Substitutions in a minibinder against ribosomal protein uS17

The target was the bacterial small ribosomal subunit protein uS17.

Target sequence: MAEEASNSTRNKRKDLTGVVTSRSGDKSVKVTFFYKIAHPAYRKEVKRKTVVHVHDEKNECGVGDKVEIMETRPLSKLKRWRIVRILEKAPTVGV

Starting binder sequence: GNDDDEPALELEFMVPKRILREVILAVKRRLMRNRKLIKSVFIPAWPNKKDPNYYDISVQVTFQPGISEKEMYEVYDLVMRVAKEEILLHQ

All structures and effects on binding described here were computed, and none was measured.

The first design carried P7E+A45F. Binder P7, in strand 1, had only grazed target K47 and R48, and A45, in strand 3, had grazed target A90 and P91. When the pair was introduced, predicted binding improved, and this design became the baseline. F45 packed against target P91, V93 and G94, while E7 made only slight contact. The ring probably covered nonpolar surface beyond alanine's reach, although neither substitution was tested alone.

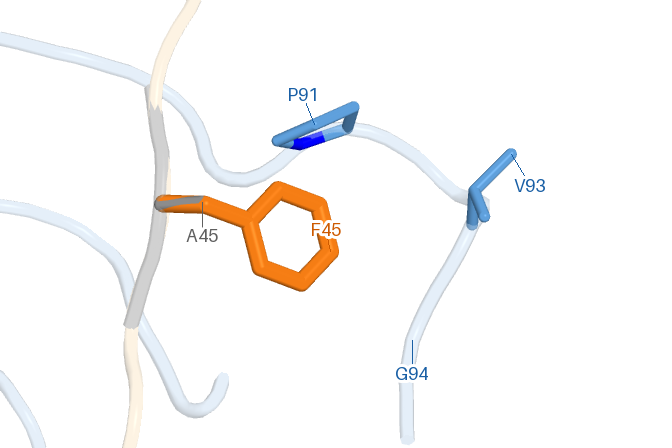
A45F beside target P91, V93 and G94, with the old side chain gray, the new one orange and target residues blue. Dashes in these pictures mark polar contacts in a single prediction; the text goes by what most predictions agree on, which may be fewer bonds.

D3E+E10D+Y55W+Y73F came next. Binder D3 had no lasting contact, E10 lay against target F34 and formed a salt bridge with K47, and Y55 and Y73 rested on target P91 and K44, respectively. Carrying these substitutions, the binder was predicted to be weaker than the baseline. No reliable binding arrangement emerged, leaving the cause unresolved, and the baseline was kept.

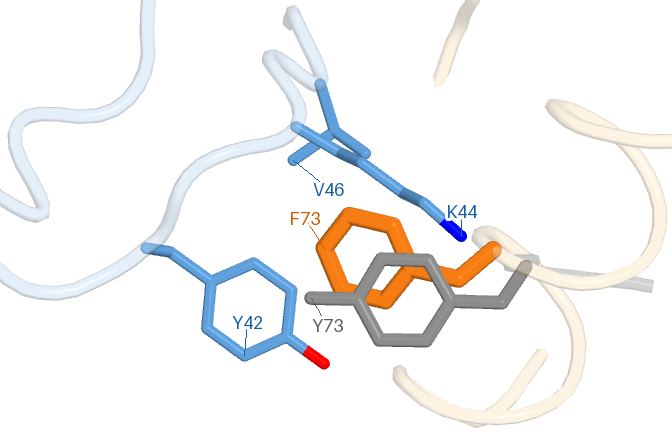
Y73F with target Y42, K44 and V46.

E10Q+E69I altered the same binder glutamate, the partner of target F34 and K47, together with E69, which made no steady contact from helix 2. The variant's computed affinity came out ahead, making it the baseline. Q10 kept F34, hydrogen-bonded to K47 and gained a backbone hydrogen bond with target E45. Binder I69 and M72 packed on target Y42, while D77 lost its salt bridge to target K44. Backbone pairing and nonpolar cover for the tyrosine apparently outweighed the lost charge pairs.

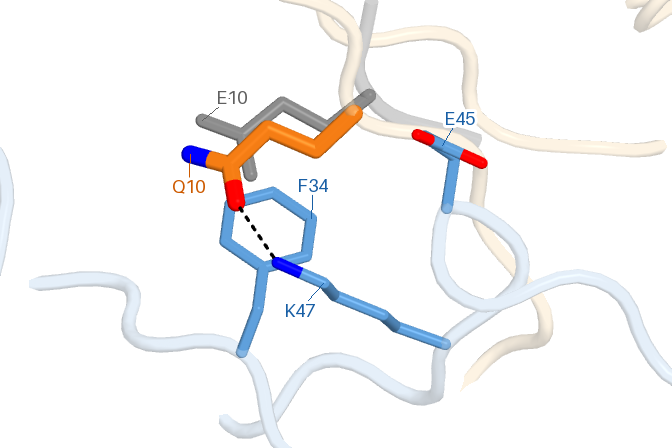
E10Q with target F34, E45 and K47.

In E7P+R21K+W46Y+Q60I, binder E7 had by now formed a salt bridge with target R48, R21 brushed V95, and Q60 touched F34. Binder W46 lay against target V19, K66 and E88 and hydrogen-bonded to the G64 backbone. With these substitutions, predicted binding was greatly weakened, and they were dropped. The binder could not be placed with confidence. Loss of the salt bridge or of the broad indole ring may have contributed.

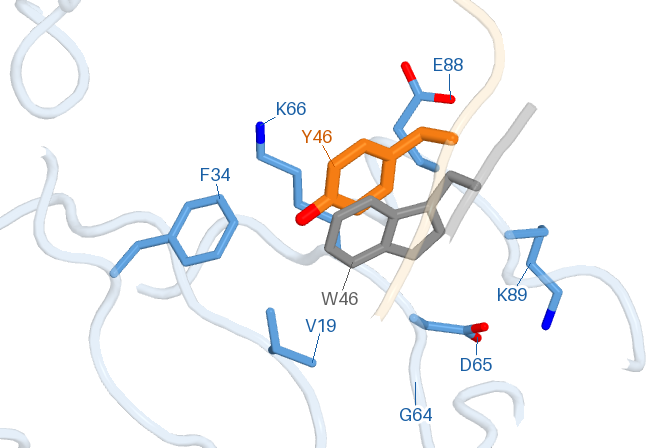
W46Y with target V19, G64, K66 and E88.

D5L+E7K replaced two acidic binder residues. D5, in a loop, hydrogen-bonded to target Y35, T50 and the R48 backbone and packed on K49 and T50, while E7 paired with R48. This binder was probably far weaker than the baseline, which was retained. Its position on the target was uncertain. Leucine cannot make side-chain hydrogen bonds, and lysine would be expected to repel R48.

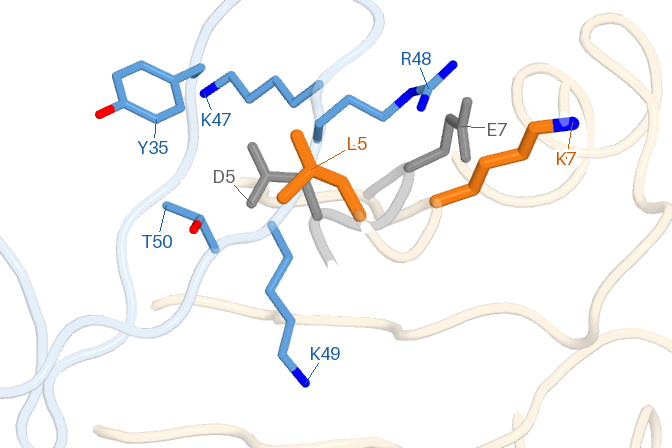
D5L and E7K with target Y35, R48, K49 and T50.

T62D changed a residue in binder strand 4 that both hydrogen-bonded to and packed against target K49. Its predicted affinity fell behind the baseline's, and it was not kept. D62 formed a salt bridge with K49 but lost the packing, and binder M72 lost target Y42. The charge pair may not have repaid the cost of stripping water from aspartate, which also suits a strand less well than threonine.

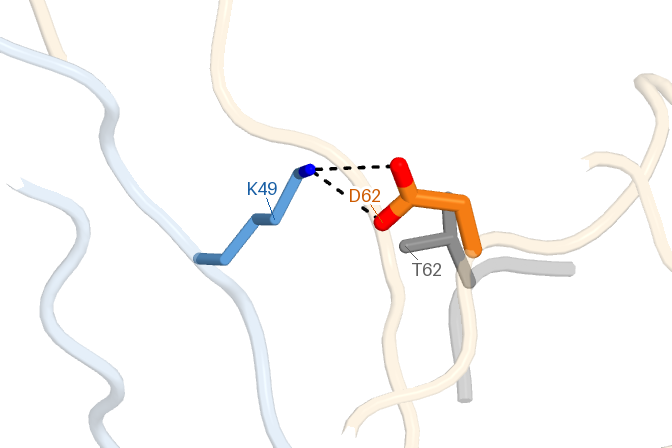
T62D with target K49.

D5A truncated the binder aspartate that hydrogen-bonded to target Y35, R48 and T50. When it was introduced, modelled binding weakened sharply, and the baseline stood. No dependable complex was obtained. As the sole change, it suggested that the aspartate's polar contacts helped anchor this end of the binder.

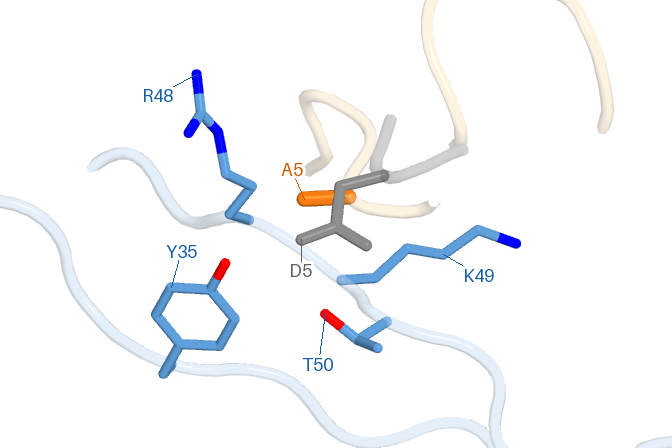
D5A with target Y35, R48, K49 and T50.

L20W enlarged a residue in binder helix 1 that had no consistent target contact. Carrying it, the binder was predicted to be stronger, and it became the baseline. W20 packed on target V93, although binder M72 lost target Y42. The larger side chain probably bridged a gap to the target's nonpolar C-terminal tail.

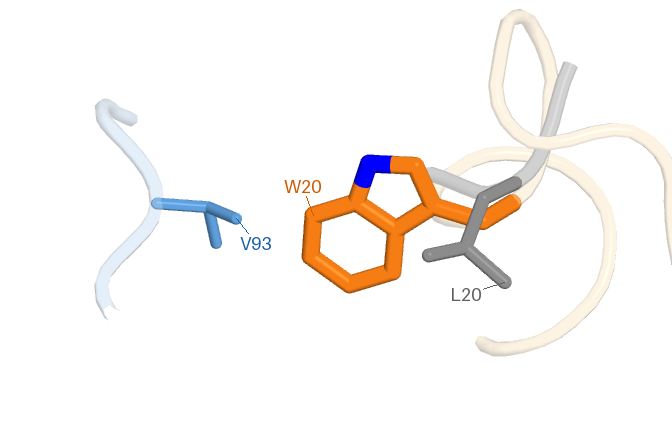
L20W with target V93.

M14K+F45T combined a change at binder M14, which made no steady contact, with one at F45, which covered target P91 and V93. The computed affinity came out behind the baseline's, and the pair was discarded. K14 found no partner, T45 only skimmed target A90 and P91, and binder W20 lost V93. Reduced packing on the tail was a plausible cause, but an effect of K14 could not be excluded.

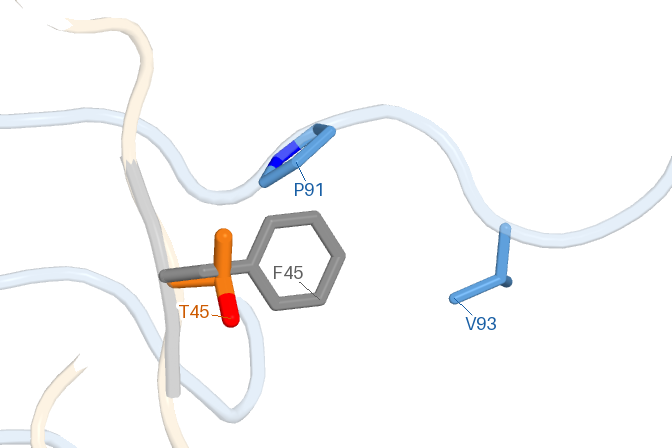
F45T with target P91 and V93.

P44L+W46M+T62Y+Y73F altered binder P44, on target V19; W46, on V19, G64, K66 and E88; and T62, on K49. Binder Y73 now hydrogen-bonded to the backbone of target A41 and R43 and packed on R43 and V46. With this set, predicted binding was much weaker, and the baseline was unchanged. No trustworthy pose resulted. Methionine and phenylalanine lack the hydrogen-bonding groups they replaced, but no single cause could be assigned.

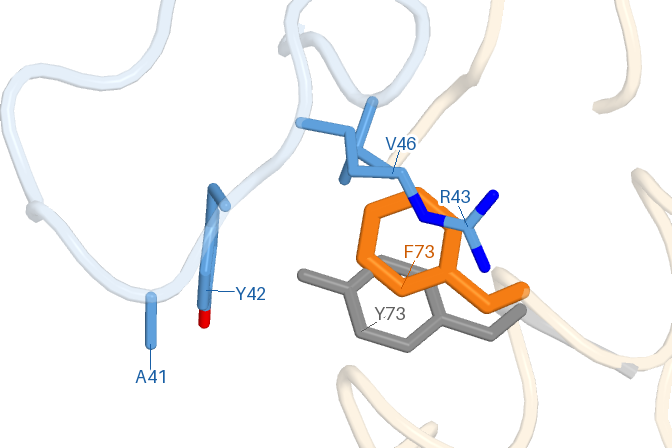
Y73F laid onto the earlier design's pose, with target A41, Y42, R43 and V46.

E7L+F42Y replaced the binder's partner for target R48 and a strand 2 phenylalanine resting on target V19, T21 and V63. The resulting binder was probably far weaker than the baseline and was set aside. Its docking was unresolved. Leucine could not form the salt bridge, and the added hydroxyl may have fitted poorly on a largely nonpolar patch.

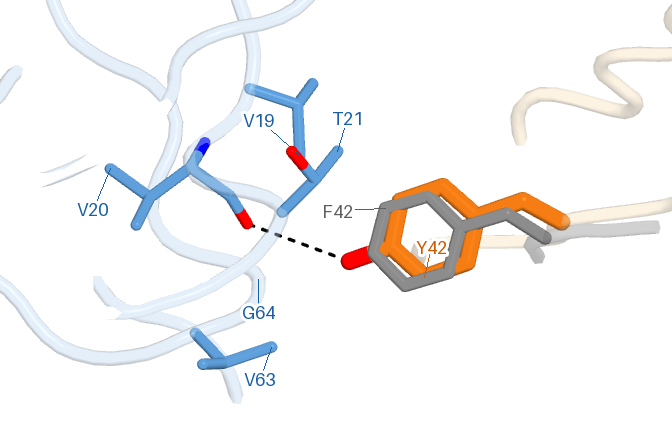
F42Y with target V19, T21 and V63.

W20V+F45E+W46Q+Y76N changed a group of aromatic binder residues. W20 touched target V93, F45 touched P91 and V93, W46 spanned V19, G64, K66 and E88, and Y76 lay on R43 and E45. Predicted affinity came out far behind, so the baseline remained. The binder had no well-defined placement, plausibly because smaller or more polar side chains removed much of its packing surface.

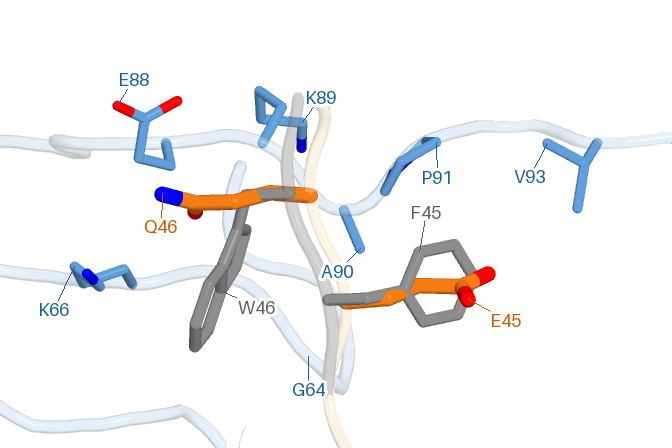
W46Q and F45E laid onto the earlier design's pose, with target G64, K66, E88, P91 and V93.

Q10R+Q60A replaced two binder glutamines that touched target F34, with Q10 also hydrogen-bonding to K47 and the E45 backbone. When both were introduced, computed binding dropped steeply, and neither was kept. The complex was not confidently modelled. Arginine may have been repelled by K47, while alanine offered F34 little cover.

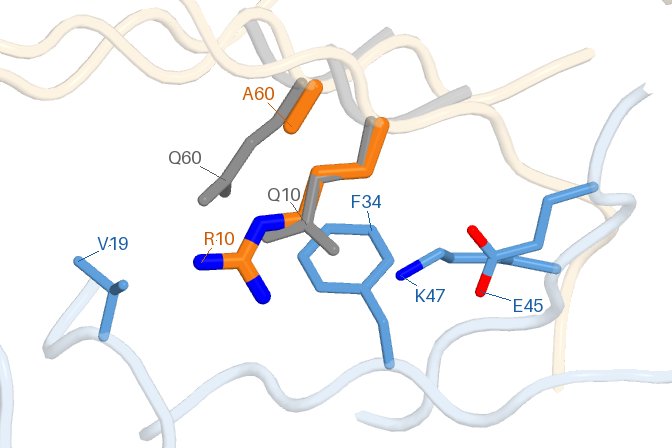
Q10R and Q60A with target V19, F34, E45 and K47.

Q60M+I69E altered binder Q60, on target F34, and I69, on target A41 and Y42. This binder was predicted to be much weaker than the baseline and was discarded. M60 extended its packing to target V19 and T32, but E69 merely brushed H39 and Y42. Binder L9 lost target E45 and V46, and Q10 lost its backbone bond to E45, although binder D77 regained its salt bridge with target K44. This partly reversed the changes seen with E10Q+E69I, suggesting that I69 helped hold the strand pairing in place.

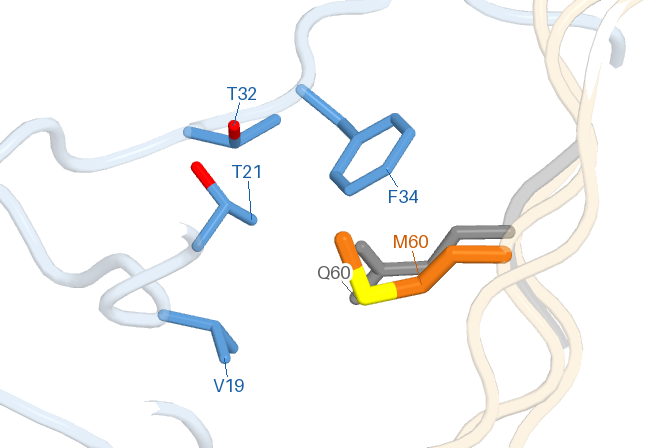
Q60M with target V19, T21, T32 and F34.

E6L+W46F changed binder E6, which met target K49 through a backbone hydrogen bond, packing and a salt bridge, and W46, which contacted target V19, G64, K66 and E88. The variant's modelled affinity trailed far behind, and the baseline was retained. No convincing pose was found. Leucine removed the charge, and phenylalanine lacked the indole NH available to G64; either loss could have mattered.

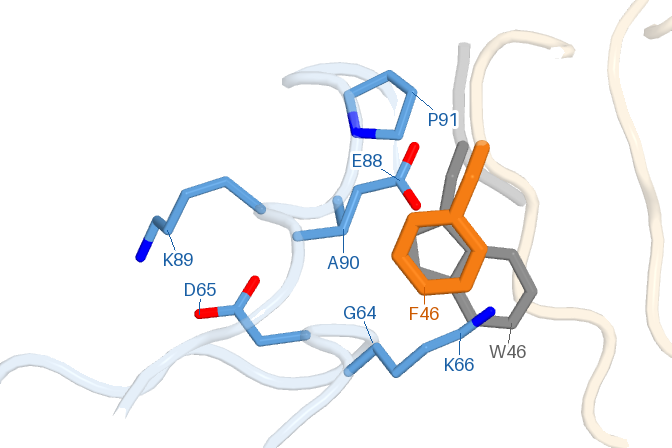
W46F with target G64, K66 and E88.

G1L+D5Y replaced binder G1, which had no regular contact, and D5, which engaged target Y35, R48, K49 and T50. With this pair, predicted binding was weakened, and it was not adopted. L1 remained without a partner. Y5 packed on and hydrogen-bonded to R48 but lost the other contacts, and binder E7 lost its salt bridge to R48. The bulky ring probably disturbed a network suited to aspartate.

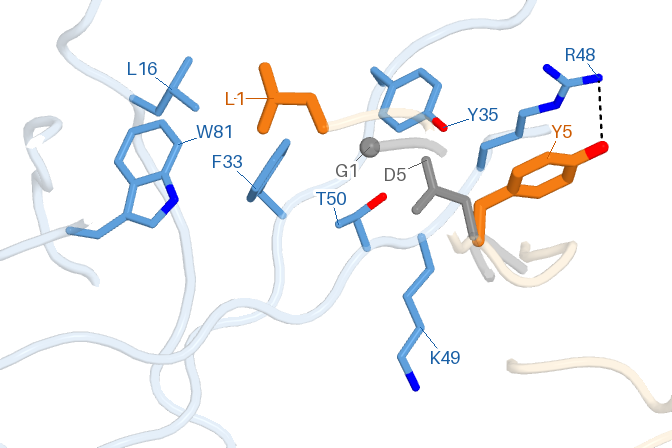
D5Y and G1L with target Y35, R48, K49 and T50.

In L25I+F45T+Q60W+A83V, binder L25 and A83 were helical residues without steady contacts, F45 covered target P91 and V93, and Q60 touched target F34. Carrying these substitutions, the binder was probably stronger than the baseline, which it replaced. W60 spread across target V19, T21, T32 and F34, and binder E7 gained contacts with target I37 and Y42. T45 again only skimmed A90 and P91, and I25 and V83 stayed off the interface. The tryptophan may have more than offset the lost F45 packing, although its contribution was not isolated.

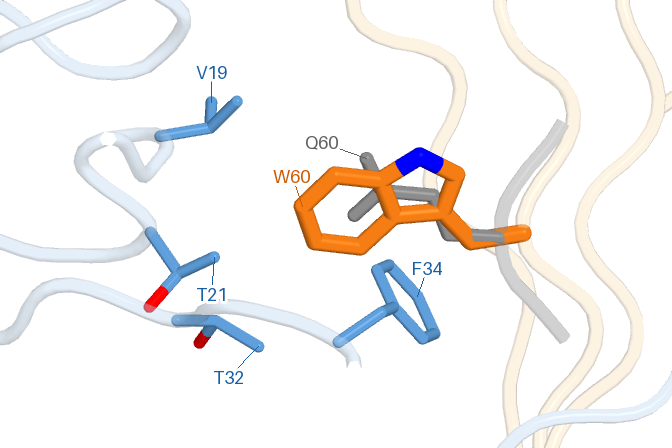
Q60W with target V19, T21, T32 and F34.

This last design was the best overall, with a confidently modelled interface and predicted binding far better than the starting binder's. Relative to the start, it carried P7E+E10Q+L20W+L25I+A45T+Q60W+E69I+A83V.

Final binder sequence: GNDDDEEALQLEFMVPKRIWREVIIAVKRRLMRNRKLIKSVFIPTWPNKKDPNYYDISVWVTFQPGISIKEMYEVYDLVMRVVKEEILLHQ

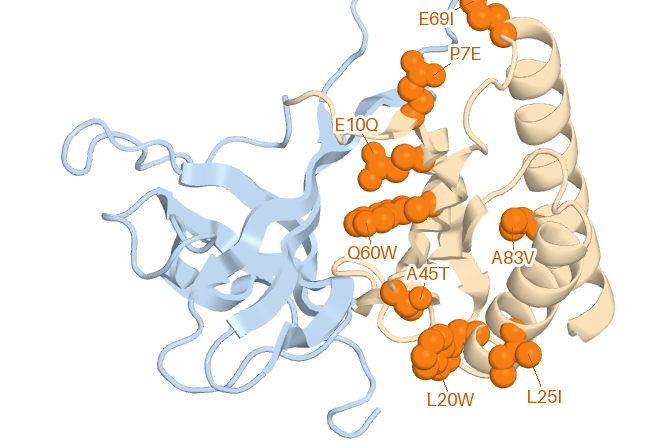
The final complex, with the target pale blue, the binder pale orange and side chains that differ from the start as orange spheres.

Overall, the predictions favored a binder strand paired through the backbone of E6, A8 and Q10 with target K49, K47 and E45. Around it, they favored aspartate at binder position 5 for target Y35 and T50, glutamate at 7 for R48, glutamine at 10 for K47 and threonine at 62 for K49. Large aromatic residues suited the target's sheet: binder W60 and F42 covered the patch formed by V19, T21, T32, F34 and V63, and W46 added a hydrogen bond to G64. Binder I69 supplied nonpolar packing on target Y42, Y73 and Y76 engaged the same loop, and W20 reached the tail, finally at P91. Phenylalanine at binder position 45 proved dispensable in the final combination.

The predictions argued most directly against removing binder D5 or substituting aspartate at 62, despite the salt bridge gained there. Every design that replaced binder E7, W46 or Y73, placed positive charge beside target K47 or R48, or restored glutamate at 69 also had weaker predicted binding, although each carried other substitutions too.